Nanobody mutations against ribosomal protein uL23

The starting design is a 112-residue nanobody that rests its three CDR loops and part of its framework against the target, large ribosomal subunit protein uL23. All structures and binding effects described here are predicted by computation, not measured.

Target sequence: MNPRNVVIRPVVSEKSYALLAAGKYTFRVHDRAHKTQIRQAVEEIFGVRVLAVRTMNVKPKPKRRGHTSGHRRKWKKAVVQLHPDDSIELFEGQEA

Starting nanobody: EVQLVESGGGLVQAGGSLRLSCVASGIAVSDNILAWYRQPPGNERDWVATILIRGTNYADSVKGRFTVSRDNAKNTLYLQMNSLEPEDTATYYCWDFQNDIWGQGTLVTVSS

Predicted starting complex, target first:
């Protein structure tokens, strides 16, 4: 299991930022990733304990021009609940 | 615009040491989560180490032999590789997690 193949980047939104106060971190993950793979990857890469993982399939917005719809893939979002004593500082100046 | 440029790769004998550098522009290395990955010949990229805002984390296969660090004045991420083994032969990449930006890679070859 390759951590790069599972966790791609943080999801940056008003909703995902608000969840940080509850110890919940939102990531874009590989579309075929399972909860166990996501838990292991986040624990290994960031050195944290994961209590729960929730995944959601996200529909891409249809803003295509030309013939490059082959890059229009479902992507998967994961909301990862960390142990209360653990945190990942994703943004400069993040305090909560 | 974010750029990462790796250097310091080369040919080294088993048991030897190398230090890789990743010079960043467009970000401050102190403010970003950065990582080293490696791609052995004919294989997919594997995670090596992560440097967090506070703390570091290492893959089991390199723990105790590799050390990641940064120099904020030079805006550079380092990977100190000691006790190198032939299995460490790979192209090494640095990665900026927040921006999903990769460097071009630097080749490390470890001969027995």
């Amino acid at each position: 299991m390759n951590p790069r193949n599972v966790v791609i980047r943080p999801v940056v939104s008003e909703k995902s930022y608000a969840l940080l106060a509850a110890g919940k971190y939102t990531f874009r993950v590989h579309d075929r990733a399972h909860k166990t793979q996501i838990r292991q990857a986040v624990e290994e890469i960031f050195g944290v304990r994961v209590l729960a993982v929730r995944t959601m399939n996200v529909k891409p917005k249809p803003k295509r021009r030309g013939h490059t719809s082959g890059h229009r893939r479902k992507w998967k979002k994961a909301v990862v609940q960390l142990h209360p004593d653990d945190s990942i500082e994703l943004f400069e100046g993040q305090e909560a | 615009e974010v750029q990462l440029v790796e250097s310091g790769g080369g040919l080294v004998q088993a048991g030897g040491s190398l230090r890789l550098s990743c010079v960043a522009s467009g970000i401050a290395v102190s403010d970003n989560i950065l990582a080293w990955y490696r791609q052995p010949p004919g294989n997919e990229r594997d995670w090596v180490a992560t440097i967090l805002i506070r703390g570091t984390n290492y893959a089991d296969s390199v723990k105790g032999r590799f050390t990641v660090s940064r120099d904020n004045a030079k805006n550079t991420l380092y990977l100190q590789m000691n006790s190198l083994e032939p299995e460490d032969t790979a192209t090494y990449y640095c990665w900026d997690f927040q921006n999903d930006i990769w460097g071009q890679g630097t080749l490390v070859t470890v001969s027995s």

Numbering is sequential along each chain and follows no antibody scheme. In CDR3, F97 lies among target V7, I8, R9, P10, F27, F46 and L90. Binder I33 in CDR1 and L52 in CDR2 also lean on target F46, at the end of a helix, while binder T50 and framework W47 meet the neighboring I45. Like charges approach in two places: binder D31 near target E92, and binder R45 near target R4. Each round mutates the parent sequence, meaning the best design so far.

Round 1 changes D to K at position 31, the CDR1 aspartate near target E92. The mutation is expected to help and is carried forward. K31 makes no lasting contact, although binder D46 gains a salt bridge with target R4. Relief of repulsion between the acidic side chains probably contributes.

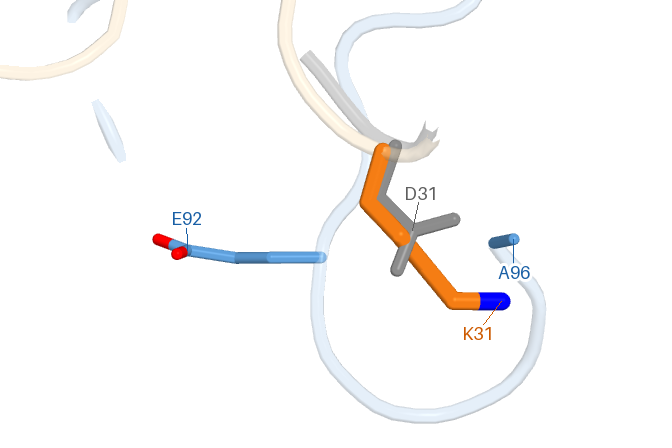
D to K at position 31, with the old side chain gray, the new one orange, and target E92 and A96 blue. The close-ups each come from a single predicted structure, whose polar contacts are dashed; a bond that most other predictions lack is treated as absent in the text.

Round 2 changes I to F at position 33, which rests against target F46. The variant comes out far behind in the prediction and is dropped. It has no reliable placement on the target, so crowding by the larger ring is only a guess.

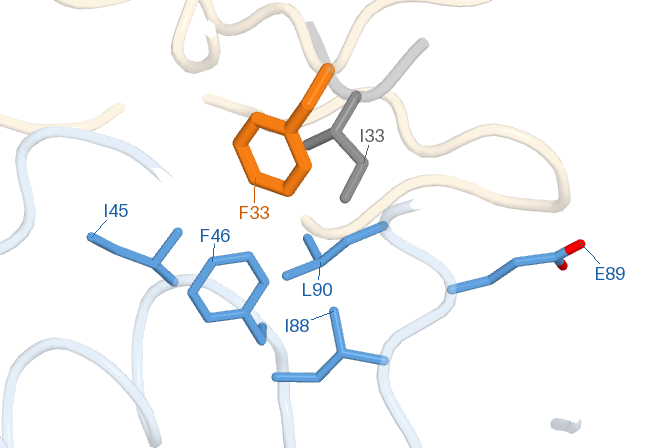
I to F at position 33, beside target I45, F46 and L90.

Round 3 changes F to L at position 97, in the pocket lined by target V7 through P10, F27, F46 and L90. This is expected to hurt, and F97 stays. Leucine reaches only P10 and F46, suggesting that it is too small to fill the space the ring occupies.

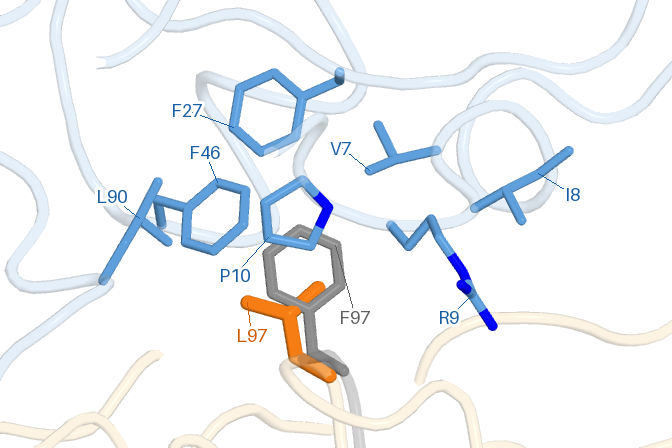
F to L at position 97, among target V7 through P10, F27, F46 and L90.

Round 4 changes Q to N at position 98, a CDR3 residue that in the current parent sequence only grazes target P10, E89 and L90. The variant comes out ahead in the prediction and is kept. N98 hydrogen bonds to the backbone of target L90 and, through its own backbone, to target R9. The shorter amide may fit the spacing better.

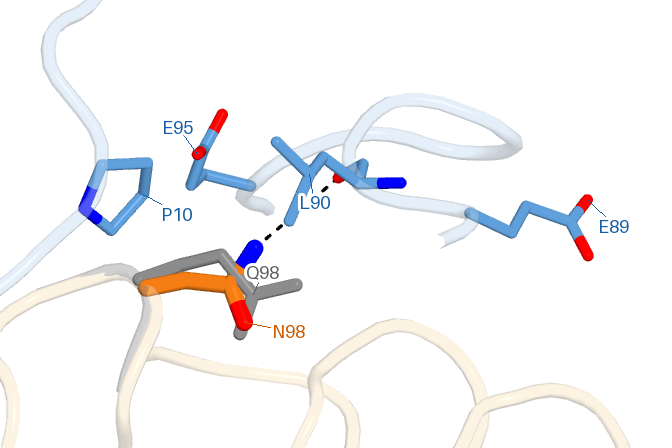
Q to N at position 98, near target P10, E89 and L90.

Round 5 changes W to L at position 95, where the CDR3 tryptophan lies against target I8. The prediction puts it behind, so the parent sequence stands. L95 has no consistent contact, and the salt bridge from binder D46 to target R4 disappears. In this sequence, nothing seems to make up for those losses.

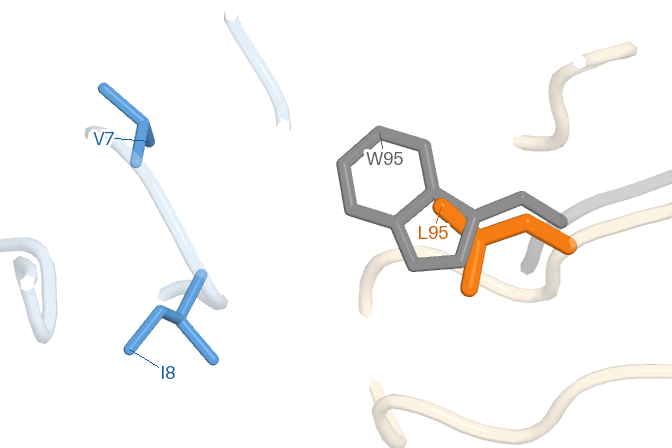
W to L at position 95, beside target V7 and I8.

Round 6 pairs I to S at position 53 with D to S at position 100. I53 touches target E89, and D100 touches target I8 and R9. Together they are expected to hurt, and neither is kept. S53 only brushes E89, S100 retains just R9, and binder F97 also loses I8. Reduced packing is a plausible cause, though neither mutation is isolated.

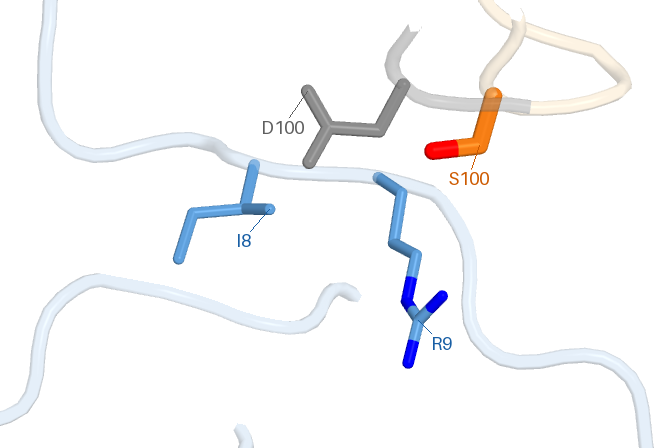
D to S at position 100, beside target I8 and R9.

Round 7 combines G to L at position 26, which has no regular target contact, with L to R at position 52, which leans on target F46. The pair comes out behind in the prediction and is set aside. L26 remains uninvolved, while R52 forms a salt bridge with target E89 and hydrogen bonds to the backbones of target F46 and S87. Other contacts appear nearby, but binder F97 and D100 lose target I8. The polar gains may not repay the lost hydrophobic packing.

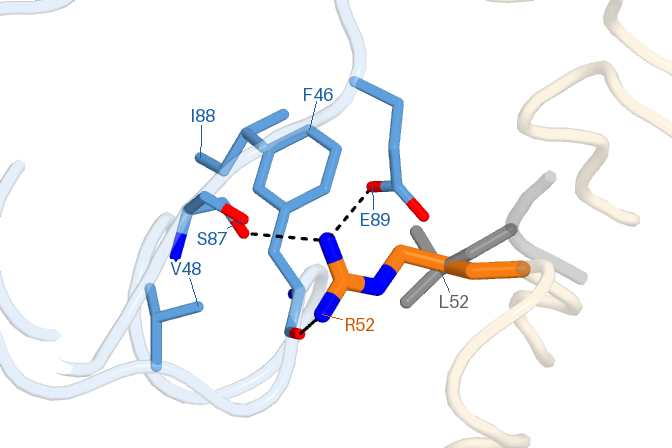
L to R at position 52, near target F46, S87 and E89.

Round 8 changes F to L at position 97, in the pocket, and D to Y at position 100, against target I8 and R9. The combination is expected to hurt badly and is discarded. Y100 keeps the aspartate's partners, but L97 again reaches only target P10 and F46. Binder K31 gains a salt bridge with target E92, while binder Y37 loses its hydrogen bond to the backbone of target R4. Given round 3, the underfilled pocket probably contributes.

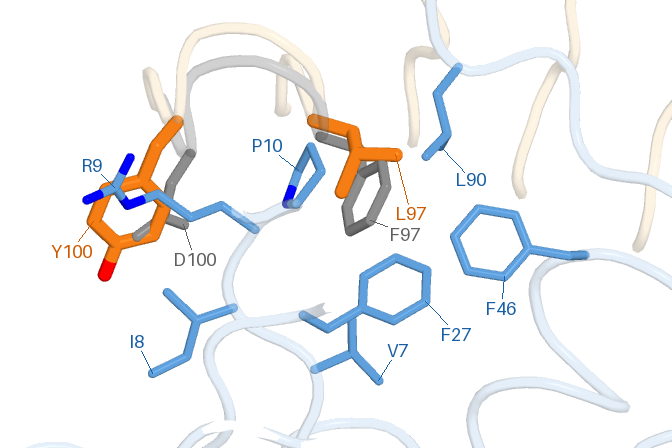
F to L at position 97 and D to Y at position 100, with target I8, R9, P10 and F46.

Round 9 changes K to G at position 31, where lysine just skims target E92. Glycine comes out behind in the prediction, and K31 remains. Contact with E92 stays marginal, but binder R45 and D46 lose their links to target N5 and R4. Removing the acid may therefore be only part of lysine's value; its positive charge or a less flexible backbone could also matter.

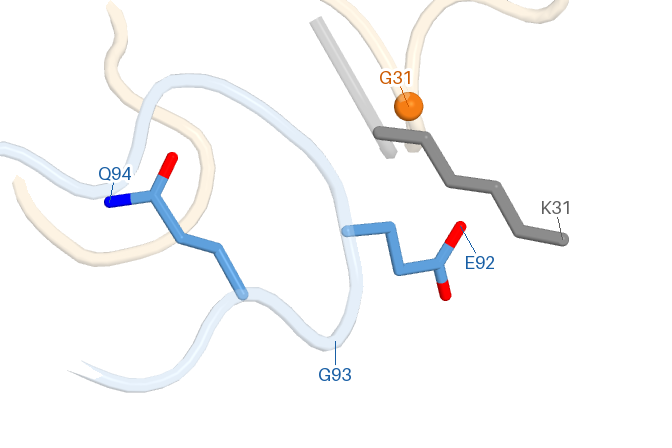
K to G at position 31, near target E92, G93 and Q94.

Round 10 changes I to T at position 33, against target F46, and N to T at position 57, a CDR2 residue hydrogen bonded to the backbone of target E44. The prediction leaves this pair far behind, and it is dropped. No dependable binding arrangement emerges, so the contacts cannot show which mutation is responsible.

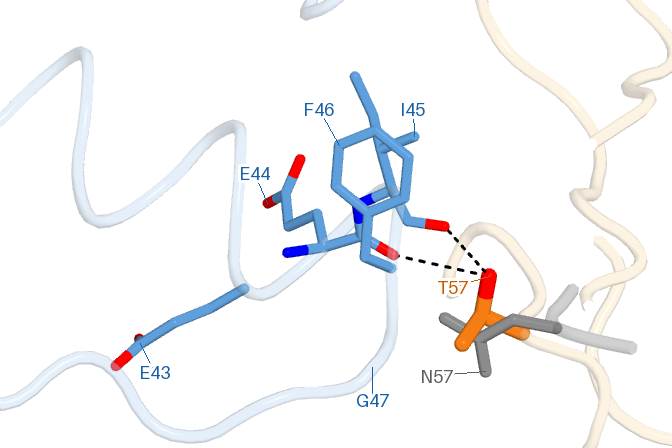
N to T at position 57, alongside target E43 through G47.

Round 11 changes F to L at position 97 alone, replacing the pocket ring in a parent sequence that now carries N98. Here it is expected to hurt greatly, and F97 is retained. L97 touches only target P10 and F46, and a new hydrogen bond from binder N57 to the F46 backbone apparently cannot compensate. Leucine alone could thus account for the result of round 8.

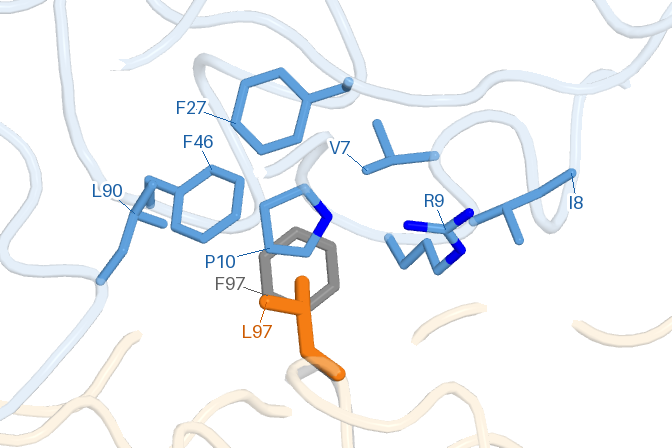
F to L at position 97, with target I8, P10, F27, F46 and L90.

Round 12 changes K to N at position 31, I to L at position 53 and F to L at position 97. The old residues respectively skim target E92, rest on target E89 and fill the pocket. The variant comes out far behind in the prediction and is not kept. N31 settles against E92 and L53 adds target F91, but L97 shows its usual reduced reach, and framework hydrogen bonds to target N2, R4 and N5 vanish. Losing the ring probably outweighs any gains.

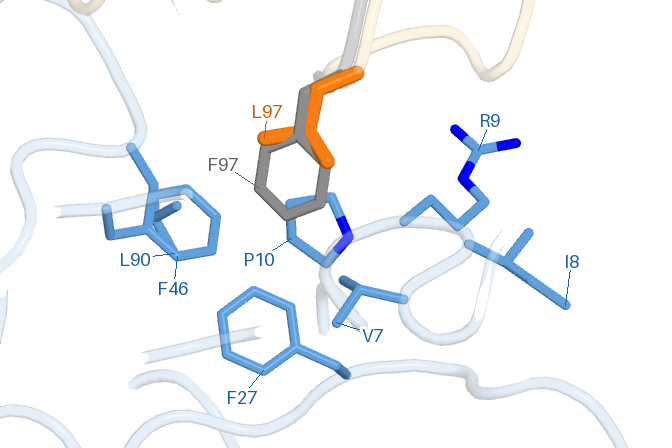
F to L at position 97, surrounded by target V7 through P10, F27 and F46.

Round 13 changes A to T at position 28 and S to R at position 30, two CDR1 sites without stable target contacts. The pair comes out about level in the prediction, leaving the parent sequence unchanged. T28 stays uninvolved, while R30 and binder K31 both form salt bridges with target E92. Such pairs on a loop may gain little over contact with water.

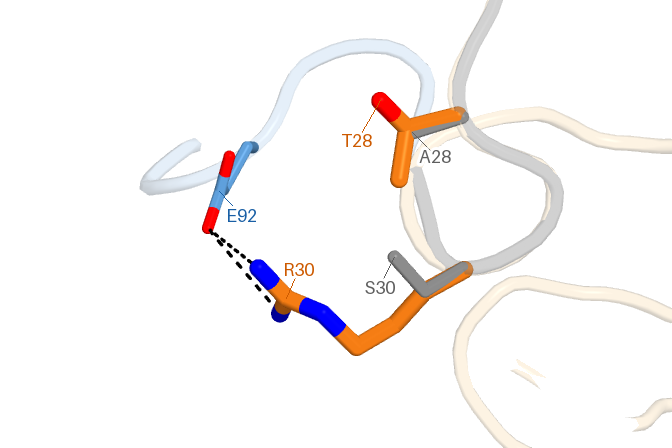
S to R at position 30 and A to T at position 28, with target E92.

Round 14 changes K to W at position 31, F to Y at position 97 and N to V at position 99. F97 occupies the pocket, while K31 and N99 lightly touch target E92 and R9, respectively. The set is expected to hurt severely and is discarded. The complex is too uncertain to read contacts from. Burying a tyrosine hydroxyl could be costly, but the other mutations may share the blame.

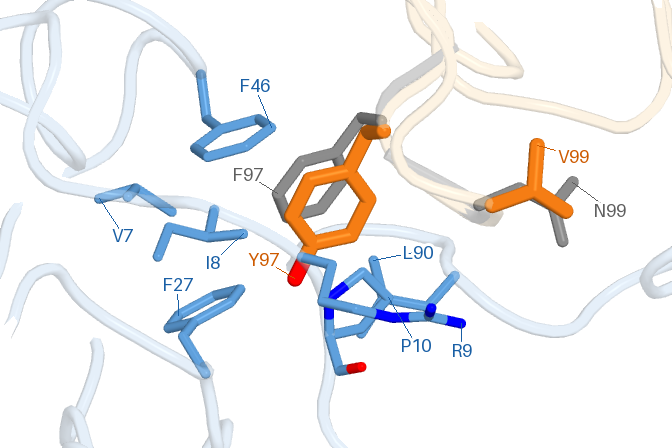
F to Y at position 97 and N to V at position 99, overlaid on the parent's pose near target R9, P10, F27 and F46.

Round 15 changes T to I at position 50, I to L at position 53 and D to G at position 100. T50 touches target I45 and hydrogen bonds to its backbone, I53 meets target E89, and D100 lies against target I8 and R9. The trio comes out ahead in the prediction and becomes the parent sequence. I50 gives up the hydrogen bond but covers both I45 and target F46, which binder I33 no longer touches. L53 spans target E89 and F91, and G100 hardly meets the target. Broader hydrophobic contact from CDR2 may explain the gain, though no single mutation can be credited.

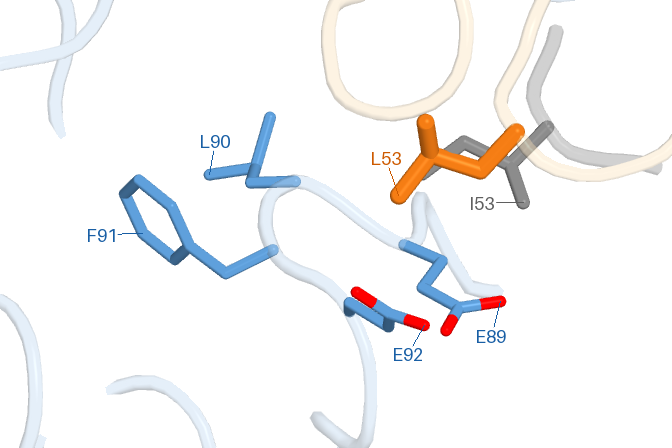
I to L at position 53, alongside target E89 through E92.

Round 16 changes R to H at position 54, which forms a salt bridge with target E89, and W to L at position 95, which rests on target I8. The pair is expected to help, and both mutations are carried forward. H54 hydrogen bonds to E89, while L95 again finds no regular partner. These contacts do not explain the gain. Histidine may outweigh the cost seen in round 5, or the newer parent sequence may tolerate leucine better.

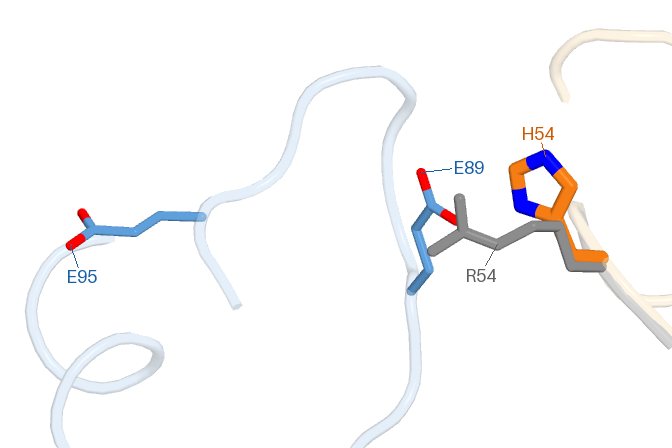
R to H at position 54, with target E89 and E95.

Round 17 changes N to M at position 98, replacing the residue hydrogen bonded to the backbone of target L90. Methionine falls behind in the prediction, so N98 stays. M98 lies against target P10, L90 and F91, but the hydrogen bond is gone and binder F97 loses target I8 and R9. The longer side chain may unseat the neighboring ring.

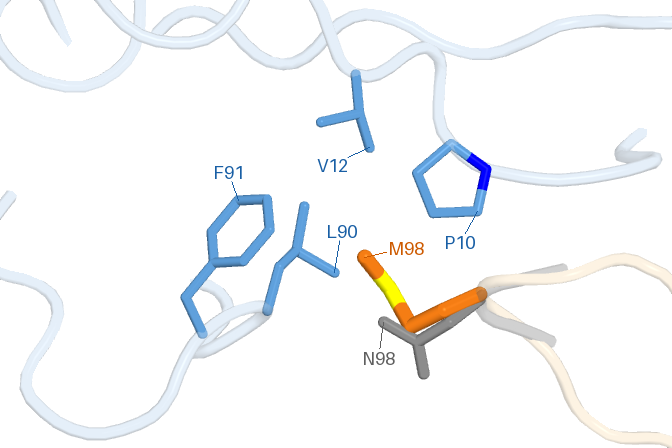
N to M at position 98, near target P10, L90 and F91.

Round 18 changes I to L at position 50, F to Y at position 97 and N to S at position 98. The old residues respectively cover target I45 and F46, fill the pocket and bond to the backbone of target L90. The combination is expected to hurt greatly and is dropped. Its position on the target is unresolved, as in round 14, which casts suspicion on the shared tyrosine without isolating it.

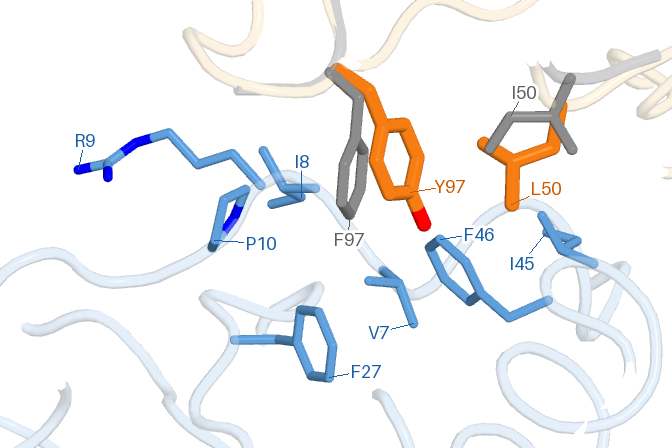
F to Y at position 97 and I to L at position 50, overlaid on the parent's pose near target P10, F27, I45 and F46.

The best design is the one from round 16, which comes out far ahead of the start in the prediction and has a confidently modelled interface. Its new residues are K31, I50, L53, H54, L95, N98 and G100.

Final nanobody: EVQLVESGGGLVQAGGSLRLSCVASGIAVSKNILAWYRQPPGNERDWVAIILLHGTNYADSVKGRFTVSRDNAKNTLYLQMNSLEPEDTATYYCLDFNNGIWGQGTLVTVSS

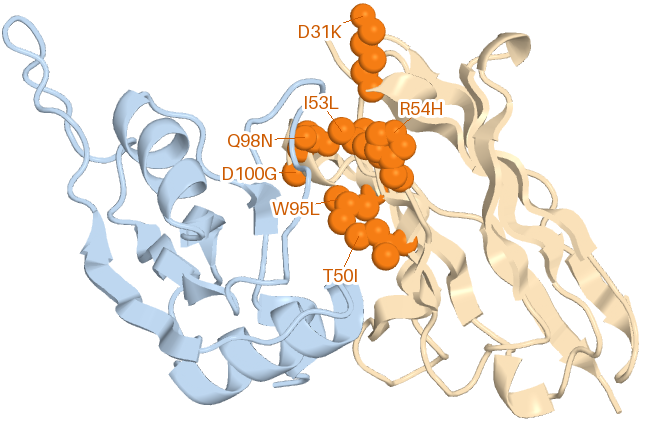
The final complex, with the target pale blue, the binder pale orange, and side chains that differ from the start as orange spheres.

Above all, the predictions favor phenylalanine at binder position 97, seated among target V7 through P10, F27 and F46, with asparagine at 98 bonding to the backbone of target L90. They also favor hydrophobic cover over target I45 and F46, supplied by binder W47, I50 and L52 and edged by hydrogen bonds from binder N57 to the target backbone. Along the target loop from E89 to E92, the favored design offers aliphatic I33 and L53, a hydrogen bond from H54, and lysine at 31 in preference to aspartate or glycine. Binder framework residues 44 to 46 hold the target's N-terminal segment. I50, L53, H54, L95 and G100 are supported only in combination.

The predictions argue against leucine at 97, phenylalanine at 33 and methionine at 98, and, less certainly, against tyrosine at 97 and polar replacements for the aliphatic residues at 33, 52 and 53. Added salt bridges alone are a poor guide to predicted binding here, and the favored designs all keep the F97 pocket filled.